Side-chain recognition between a minibinder and a MerR family regulator

The target is a MerR family transcriptional regulator from Propionibacteriales.

Target sequence: MLTIGQLADYVGVTRRAIRHYHALGLLPEPERTASGYRSYHAQHVVELHRIKVLTDAGVPLSRVRGLVDAEQEAFREAAAQIDAELRGRIAELEATRESLDRLAVRGEPFLPPQVTRMQQQMRALGVSERTLQMERDAWLLIQVLFPDLVGYWLDTQQAMLNDPVYRDLYLRTDQAFDYPADDPRLEEIAQATVEWMMTHRPPAQGEWTDDALAQQLVAGYRRGYSPGWRRLMERMAELVQASDDRACRDPDDR

Starting minibinder sequence: MDEYLEELFEKLKKLHETSSTEALAELIKHVANAPDDLFELAFGIYKIFMNAYMYNSFMKNKNQ

Computed backbone of the complex, before any changes:
Amino acid sequence: MLTIGQLADYVGVTRRAIRHYHALGLLPEPERTASGYRSYHAQHVVELHRIKVLTDAGVPLSRVRGLVDAEQEAFREAAAQIDAELRGRIAELEATRESLDRLAVRGEPFLPPQVTRMQQQMRALGVSERTLQMERDAWLLIQVLFPDLVGYWLDTQQAMLNDPVYRDLYLRTDQAFDYPADDPRLEEIAQATVEWMMTHRPPAQGEWTDDALAQQLVAGYRRGYSPGWRRLMERMAELVQASDDRACRDPDDR
Amino acid sequence: MDEYLEELFEKLKKLHETSSTEALAELIKHVANAPDDLFELAFGIYKIFMNAYMYNSFMKNKNQ
């Protein structure tokens, strides 16, 4: 005759589990001693062991009642179902391992592979590491704010960089990062860039959609400063505005 | 959140929707006036957007 504690120790379950099985009707209530303690015998050990075997195998406690005395075929079906669930979890974990391995191999784990490939091509063209890092940061932000536009915008950047005229302007702009604000080459780059832009300016392109929640995520960004690039943008803005003023002031230049 | 970046995206949107020389000048000026700690990010976003903005017209002109 066994106490609840001795039964728990022999079978390898907790006393709380045994009480729970009594409450569910999975284990028959034992007789009580004269002192009121539960008194267990060999049949309780056998029945509790069967419950433990099923629960250790992952059978939900709600299904144990229908299986504890099941014939061999019902056991095989339950085991096959549990094995299928375990195989599903293994496949998910293997997919996770494969995803991490691909991220670790790429060298730029936070960017789409297309961006990484374009960055390698741009490096081969002589684009500075400063410009490459700036564009990686811009792509990370675009990926958060406009995830549906990344593919299209990436394709357009690749297509534009295949054009020798645009590529030359891009590389000259990259080099201008190191120019002092009074460098005369900044004016040359600004004029060429504005001429190119005015020649290629598209019609209105329809409604813009954005993700307003993503706008709230951009706090705390910090990067360096280029006097050359800032002056370049200042001159480009002035040249675009002067093009409007000349058109308005001289109607015969239509 | 930084109002500068919100205004940057509004100017990108305005240029996309109108394609006016005024919207273009306003965008470029806004980038030129970026705070020093945001300038490189603003310039990078501007460059990437401008490629997308110019692309269809660029491809049409090249095919003619």

All structures and effects on binding described here are predicted by computation, and none has been measured.

The first round makes the binder substitutions Asn33Ser and Asp37Leu, and the design ranks about level with the start, which remains the incumbent. Position 33 only grazes target Arg230 with either side chain. In the following loop, Leu37 rests against target Arg222, where the aspartate merely brushed Tyr221, Arg222 and Arg223. The closer contact brings no evident benefit.

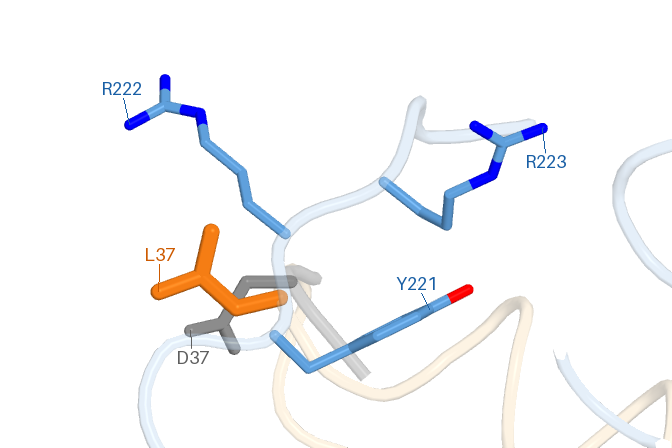
Asp37Leu beside target Tyr221, Arg222 and Arg223, with the old side chain gray, the new one orange and the target's residues blue, as in every close-up. Dashes in these pictures mark polar contacts in a single prediction; the text counts only contacts that most of the models share.

Round two, Ala25Ser with Met54Phe, ranks better and becomes the incumbent. Ser25 keeps the alanine's contact with target Val240 and adds a hydrogen bond to the backbone of Ala237. Phe54, in the third helix, lies against target Trp196, Met197, His200 and Arg201, as the methionine did, and also reaches Pro202. A flat aromatic side chain plausibly suits this ring-rich surface, although either substitution could account for the gain.

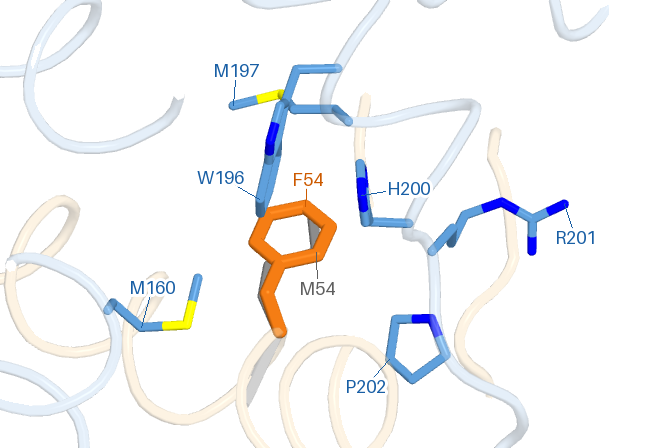
Met54Phe among target Trp196, Met197, His200, Arg201 and Pro202.

With Met1Leu and Lys47Glu, round three ranks worse. The binder's Lys47 forms a salt bridge with target Glu135 and leans on Met134 and Tyr170. Glutamate gives up these contacts and sets a negative charge near Glu135, making repulsion a likely cause. Leu1 also loses the methionine's contact with target Gln216.

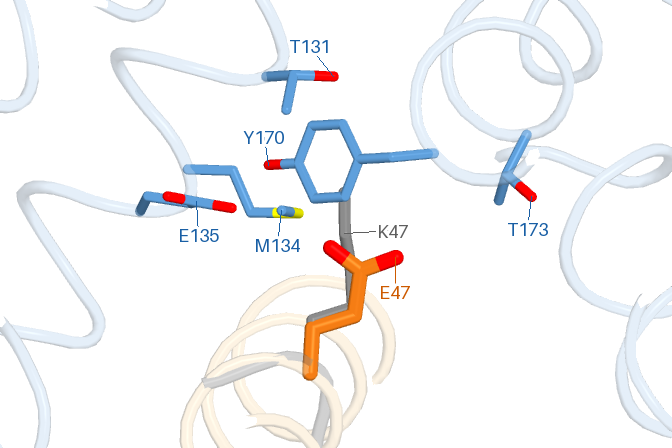
Lys47Glu near target Met134, Glu135 and Tyr170.

Round four combines Ile28Leu, Lys47Arg and Phe58Tyr and ranks better, so all three are carried forward. In the second helix, Leu28 retains target Met233, Met236 and Ala237 and extends to Val240. Arg47 stays against target Tyr170, trading the salt bridge and Met134 for a hydrogen bond to the Tyr170 backbone and contact with Thr173. Tyr58 keeps its ring among target Met160, Asp163, Trp196 and His200 while gaining a hydrogen bond to Asp163. The share of each substitution is unknown.

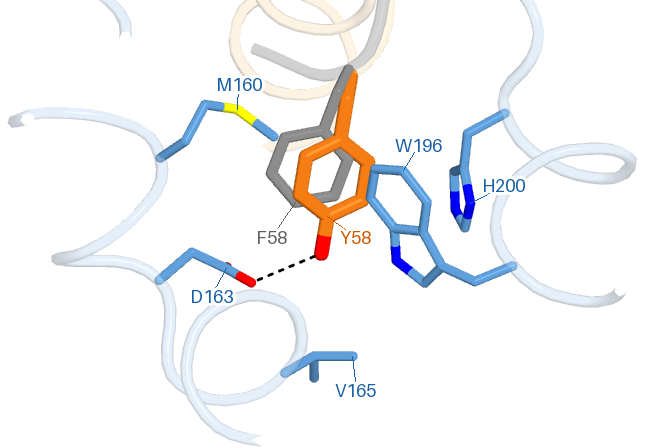
Phe58Tyr with target Met160, Asp163, Trp196 and His200.

Asn51Asp and Tyr53Gln follow in round five, which ranks far worse. The local contacts do not explain so large a fall. Asp51 hydrogen-bonds to target Gln157 as well as Tyr166, and Gln53 preserves the contact with target Pro202 and the main-chain hydrogen bond to Gln205. Possible costs are partly burying a charge at 51 and removing the tyrosine side chain at 53.

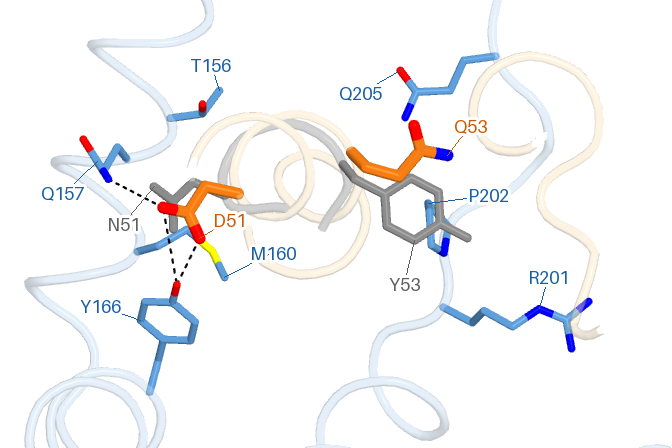
Asn51Asp and Tyr53Gln with target Gln157, Met160, Tyr166, Pro202 and Gln205.

In round six, Ala32Asp, Ile45Lys and Met59Val together rank far worse. The binder can no longer be placed reliably, so only the old contacts offer clues. Ala32 sits against target Met233 and Glu234, where an aspartate could be both crowded and repelled. Ile45 meets target Ala138 in a largely nonpolar stretch that probably suits lysine poorly. Met59 touches target Met160, which a valine might not reach.

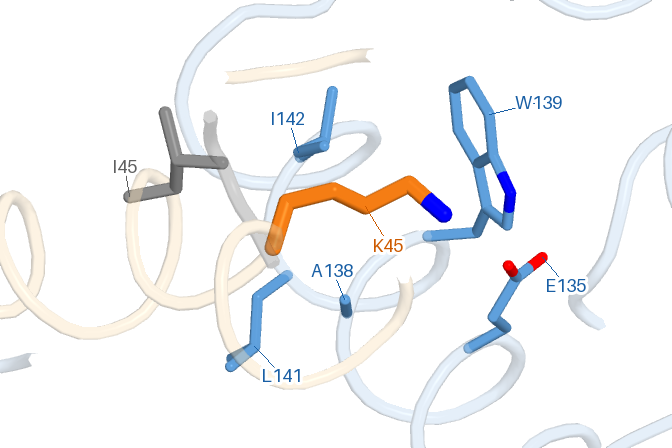
Ile45Lys with target Glu135, Ala138, Trp139, Leu141 and Ile142.

Round seven introduces Leu28Tyr, Phe49Val and Tyr53Val, and ranks far worse than the incumbent. Tyr28 has the same target neighbours as the leucine. Val49 still touches target Trp153 and Trp208, though with a much smaller side chain, and Val53 loses target Pro202. The removal of aromatic surface from the third helix is a reasonable explanation, but the added bulk at 28 may contribute.

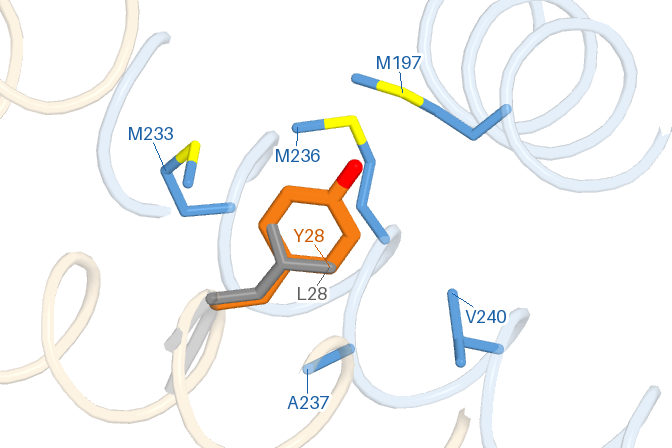
Leu28Tyr beside target Met233, Met236, Ala237 and Val240.

The pairing of Ala32Leu with Tyr53Ala in round eight ranks far worse, and the prediction settles on no dependable arrangement of the complex. Alanine at 53 removes the ring that lay on target Pro202. Leucine at 32 may be too large for a spot where the binder's backbone comes close enough to hydrogen-bond with target Arg230, a reading that also fits the earlier aspartate.

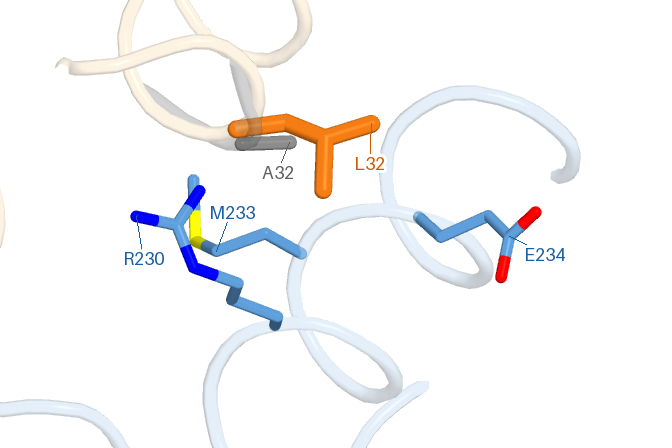
Ala32Leu with target Arg230, Met233 and Glu234.

Glu17Lys, Phe43Tyr and Phe54Val make up round nine, and the result ranks worse. Lys17, in the first helix, gains a salt bridge with target Glu207 but forfeits a hydrogen bond to the Trp208 backbone. Tyr43 remains against target Met134, Trp229 and Met233. The clearest loss is at Val54, which holds target Trp196 and His200 but falls short of Met197, Arg201 and Pro202, suggesting that it underfills the site.

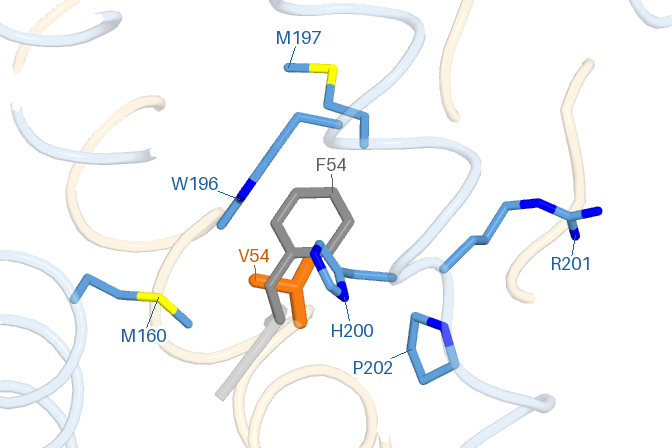
Phe54Val among target Trp196, Met197, His200, Arg201 and Pro202.

Round ten, with Phe54Ile and Asn56Ala, ranks far worse. Ile54 reaches target Trp196, Met197 and His200 but misses Arg201 and Pro202, while Ala56 cannot make the asparagine's hydrogen bond to target Tyr152. Both losses may matter. Taken with the valine, the result suggests that a branched aliphatic side chain is a poor stand-in for the ring at 54.

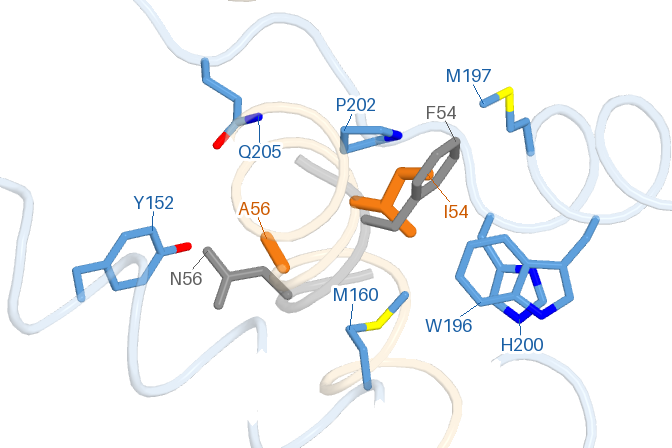
Phe54Ile and Asn56Ala with target Tyr152, Trp196, Met197, His200 and Pro202.

In round eleven, a design bearing Thr21Phe, Ile48Val and Phe54Tyr ranks far worse. Phe21 spreads to target Ser243 and Ala247 but sacrifices the threonine's hydrogen bond to Asp244. Val48 and Tyr54 keep their predecessors' target partners, so the contacts explain little of the drop. Valine may fit more loosely against target Trp139, Ile142 and Trp153, and the site around binder position 54 may not accommodate a hydroxyl.

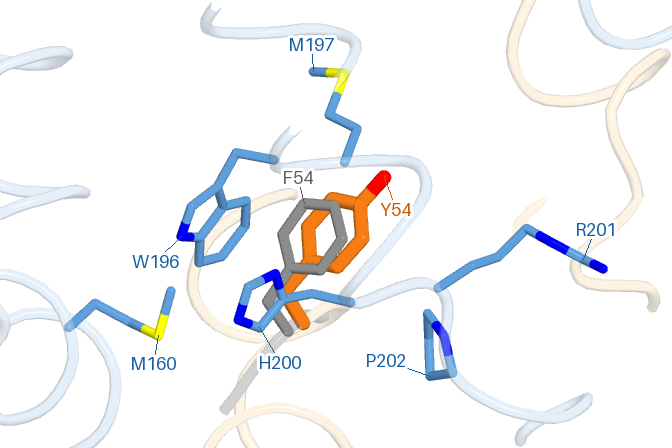
Phe54Tyr among target Trp196, Met197, His200, Arg201 and Pro202.

Round twelve brings Asn51Pro and Asn61Lys, ranks better, and supplies the new incumbent. Pro51 gives up a hydrogen bond to target Tyr166 and nestles against Thr156 and Met160 as well as Gln157. Proline usually disfavours a helix, but a compact nonpolar side chain may suit this spot, consistent with the poor showing of the aspartate design. Lys61 reaches target Thr199 and His200, whereas the asparagine had no lasting partner. Either change may carry the improvement.

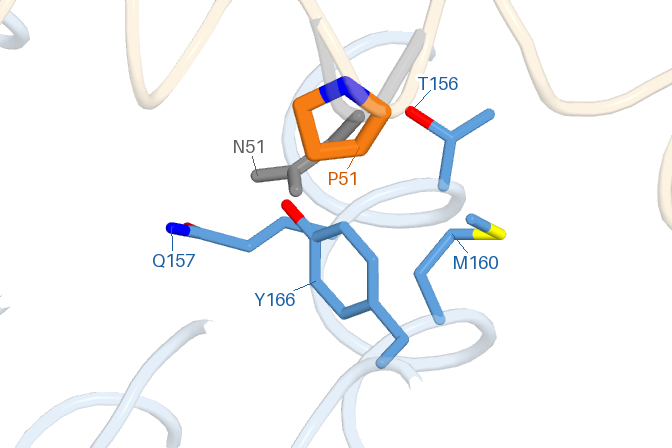
Asn51Pro beside target Thr156, Gln157, Met160 and Tyr166.

Asp2Ser and Ser19Asn, in round thirteen, rank worse. Ser2 makes only glancing contact with the target. Ser19, in the loop after the first helix, hydrogen-bonds through its main chain to target Arg201 and through its side chain to the Pro202 backbone. Asn19 keeps the bond to Pro202 but loses that to Arg201, perhaps because its greater size shifts the loop.

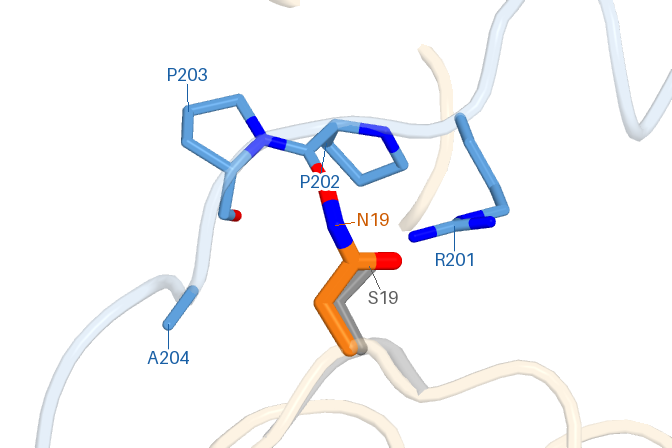
Ser19Asn alongside target Arg201, Pro202, Pro203 and Ala204.

Round fourteen tries Met1Leu, Thr21Trp and Ala52Trp, and the design ranks worse. Leu1 loses contact with target Leu145, but both tryptophans touch more of the target: Trp21 adds Met197, Val240 and Asp244, and Trp52 adds Leu149 and Trp208. Elsewhere, binder Tyr46 parts from target Met197 and binder Phe54 from target Arg201. The large rings may gain their contacts at the expense of the surrounding fit.

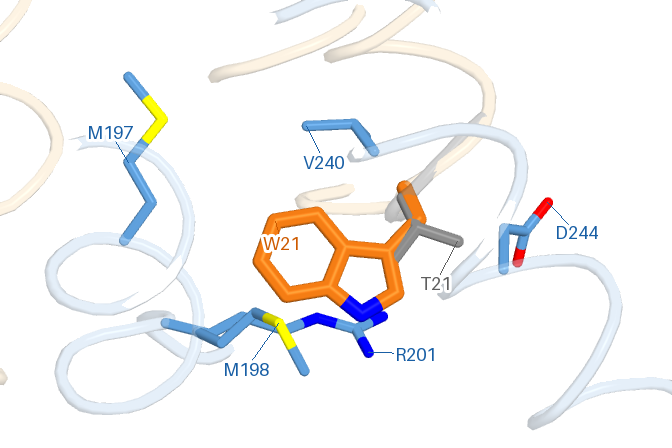
Thr21Trp with target Met197, Met198, Arg201, Val240 and Asp244.

With Arg47His, Ala52Val and Tyr58Leu, round fifteen ranks far worse. In this incumbent, Arg47 forms a salt bridge with target Glu135, which the shorter, mostly neutral histidine reduces to a hydrogen bond. Leu58 loses both the contact with target His200 and the hydrogen bond to Asp163. Val52 keeps the alanine's partners, so the losses at 47 and 58 are the more visible explanation, although crowding at 52 remains possible.

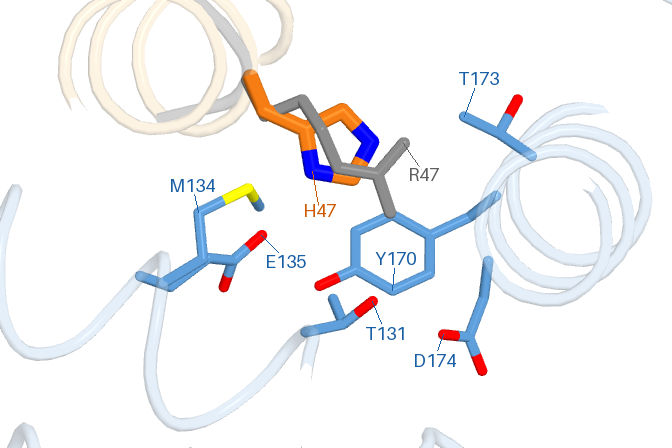
Arg47His near target Met134, Glu135, Tyr170 and Thr173.

Round sixteen pairs Phe49Leu with Tyr53Phe and ranks far worse. Leu49 stays on target Trp153 but exchanges Trp208 for Ile142, and the neighbouring binder residue Ile48 loses target Trp153. Phe53 reproduces the tyrosine's contacts. This points toward disturbed aromatic packing around position 49, without excluding a role for the missing hydroxyl at 53.

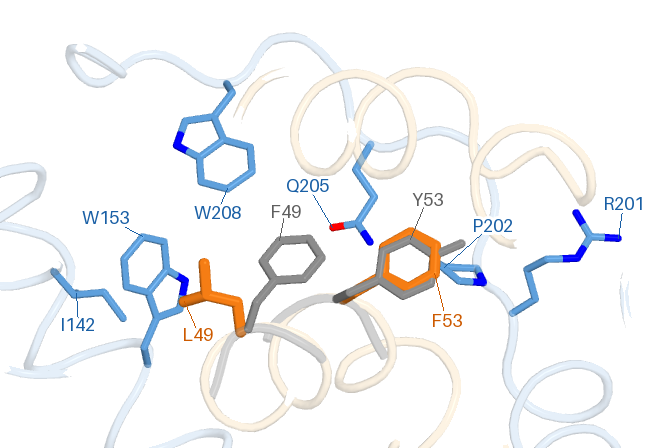
Phe49Leu and Tyr53Phe with target Ile142, Trp153, Pro202, Gln205 and Trp208.

The best design overall is the incumbent from round twelve, carrying Ala25Ser, Ile28Leu, Lys47Arg, Asn51Pro, Met54Phe, Phe58Tyr and Asn61Lys. It ranks far better than the start, and its interface is predicted with confidence.

Final sequence: MDEYLEELFEKLKKLHETSSTEALSELLKHVANAPDDLFELAFGIYRIFMPAYFYNSYMKKKNQ

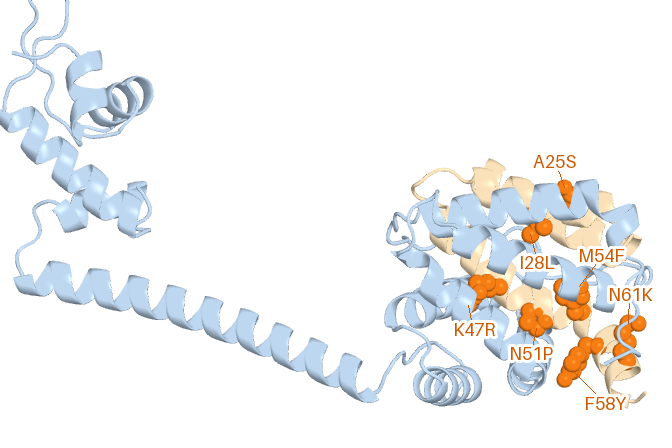
The whole final complex, with the target pale blue, the binder pale orange and the side chains that differ from the start shown as orange spheres.

Because every round changes several residues, the preferences of single positions are inferences. The predictions favor a binder whose third helix presents aromatic side chains: Phe49 against target Trp153 and Trp208, Tyr53 against target Pro202, Phe54 against target Trp196, Met197, His200, Arg201 and Pro202, and Tyr58 hydrogen-bonded to target Asp163. They also favor a long, positively charged residue at 47 near target Glu135, compact nonpolar residues at 51 and 52 beside target Thr156, and a lysine at 61 that reaches target Thr199 and His200.

In the second helix, the favored arrangement sets Leu28 and a small Ala32 against the target helix bearing Met233, with Ser25 bonded to its backbone. Small hydroxyl-bearing residues are favored at 19 and 21, near target Arg201. The first helix covers target Leu145, Phe146 and Trp208, though its preferences are little tested.

The predictions disfavor designs with negative charge at binder positions 32, 47 or 51, lysine at 45, added bulk at 19, 21, 32 or 52, or nonaromatic replacements for the rings at 49, 53, 54 and 58. Designs with tyrosine at 28, 43 or 54 also rank worse despite keeping the same neighbours there. Touching more of the target does not by itself improve predicted binding, and the favored substitutions are those that extend a contact or add a hydrogen bond while leaving the aromatic packing in place.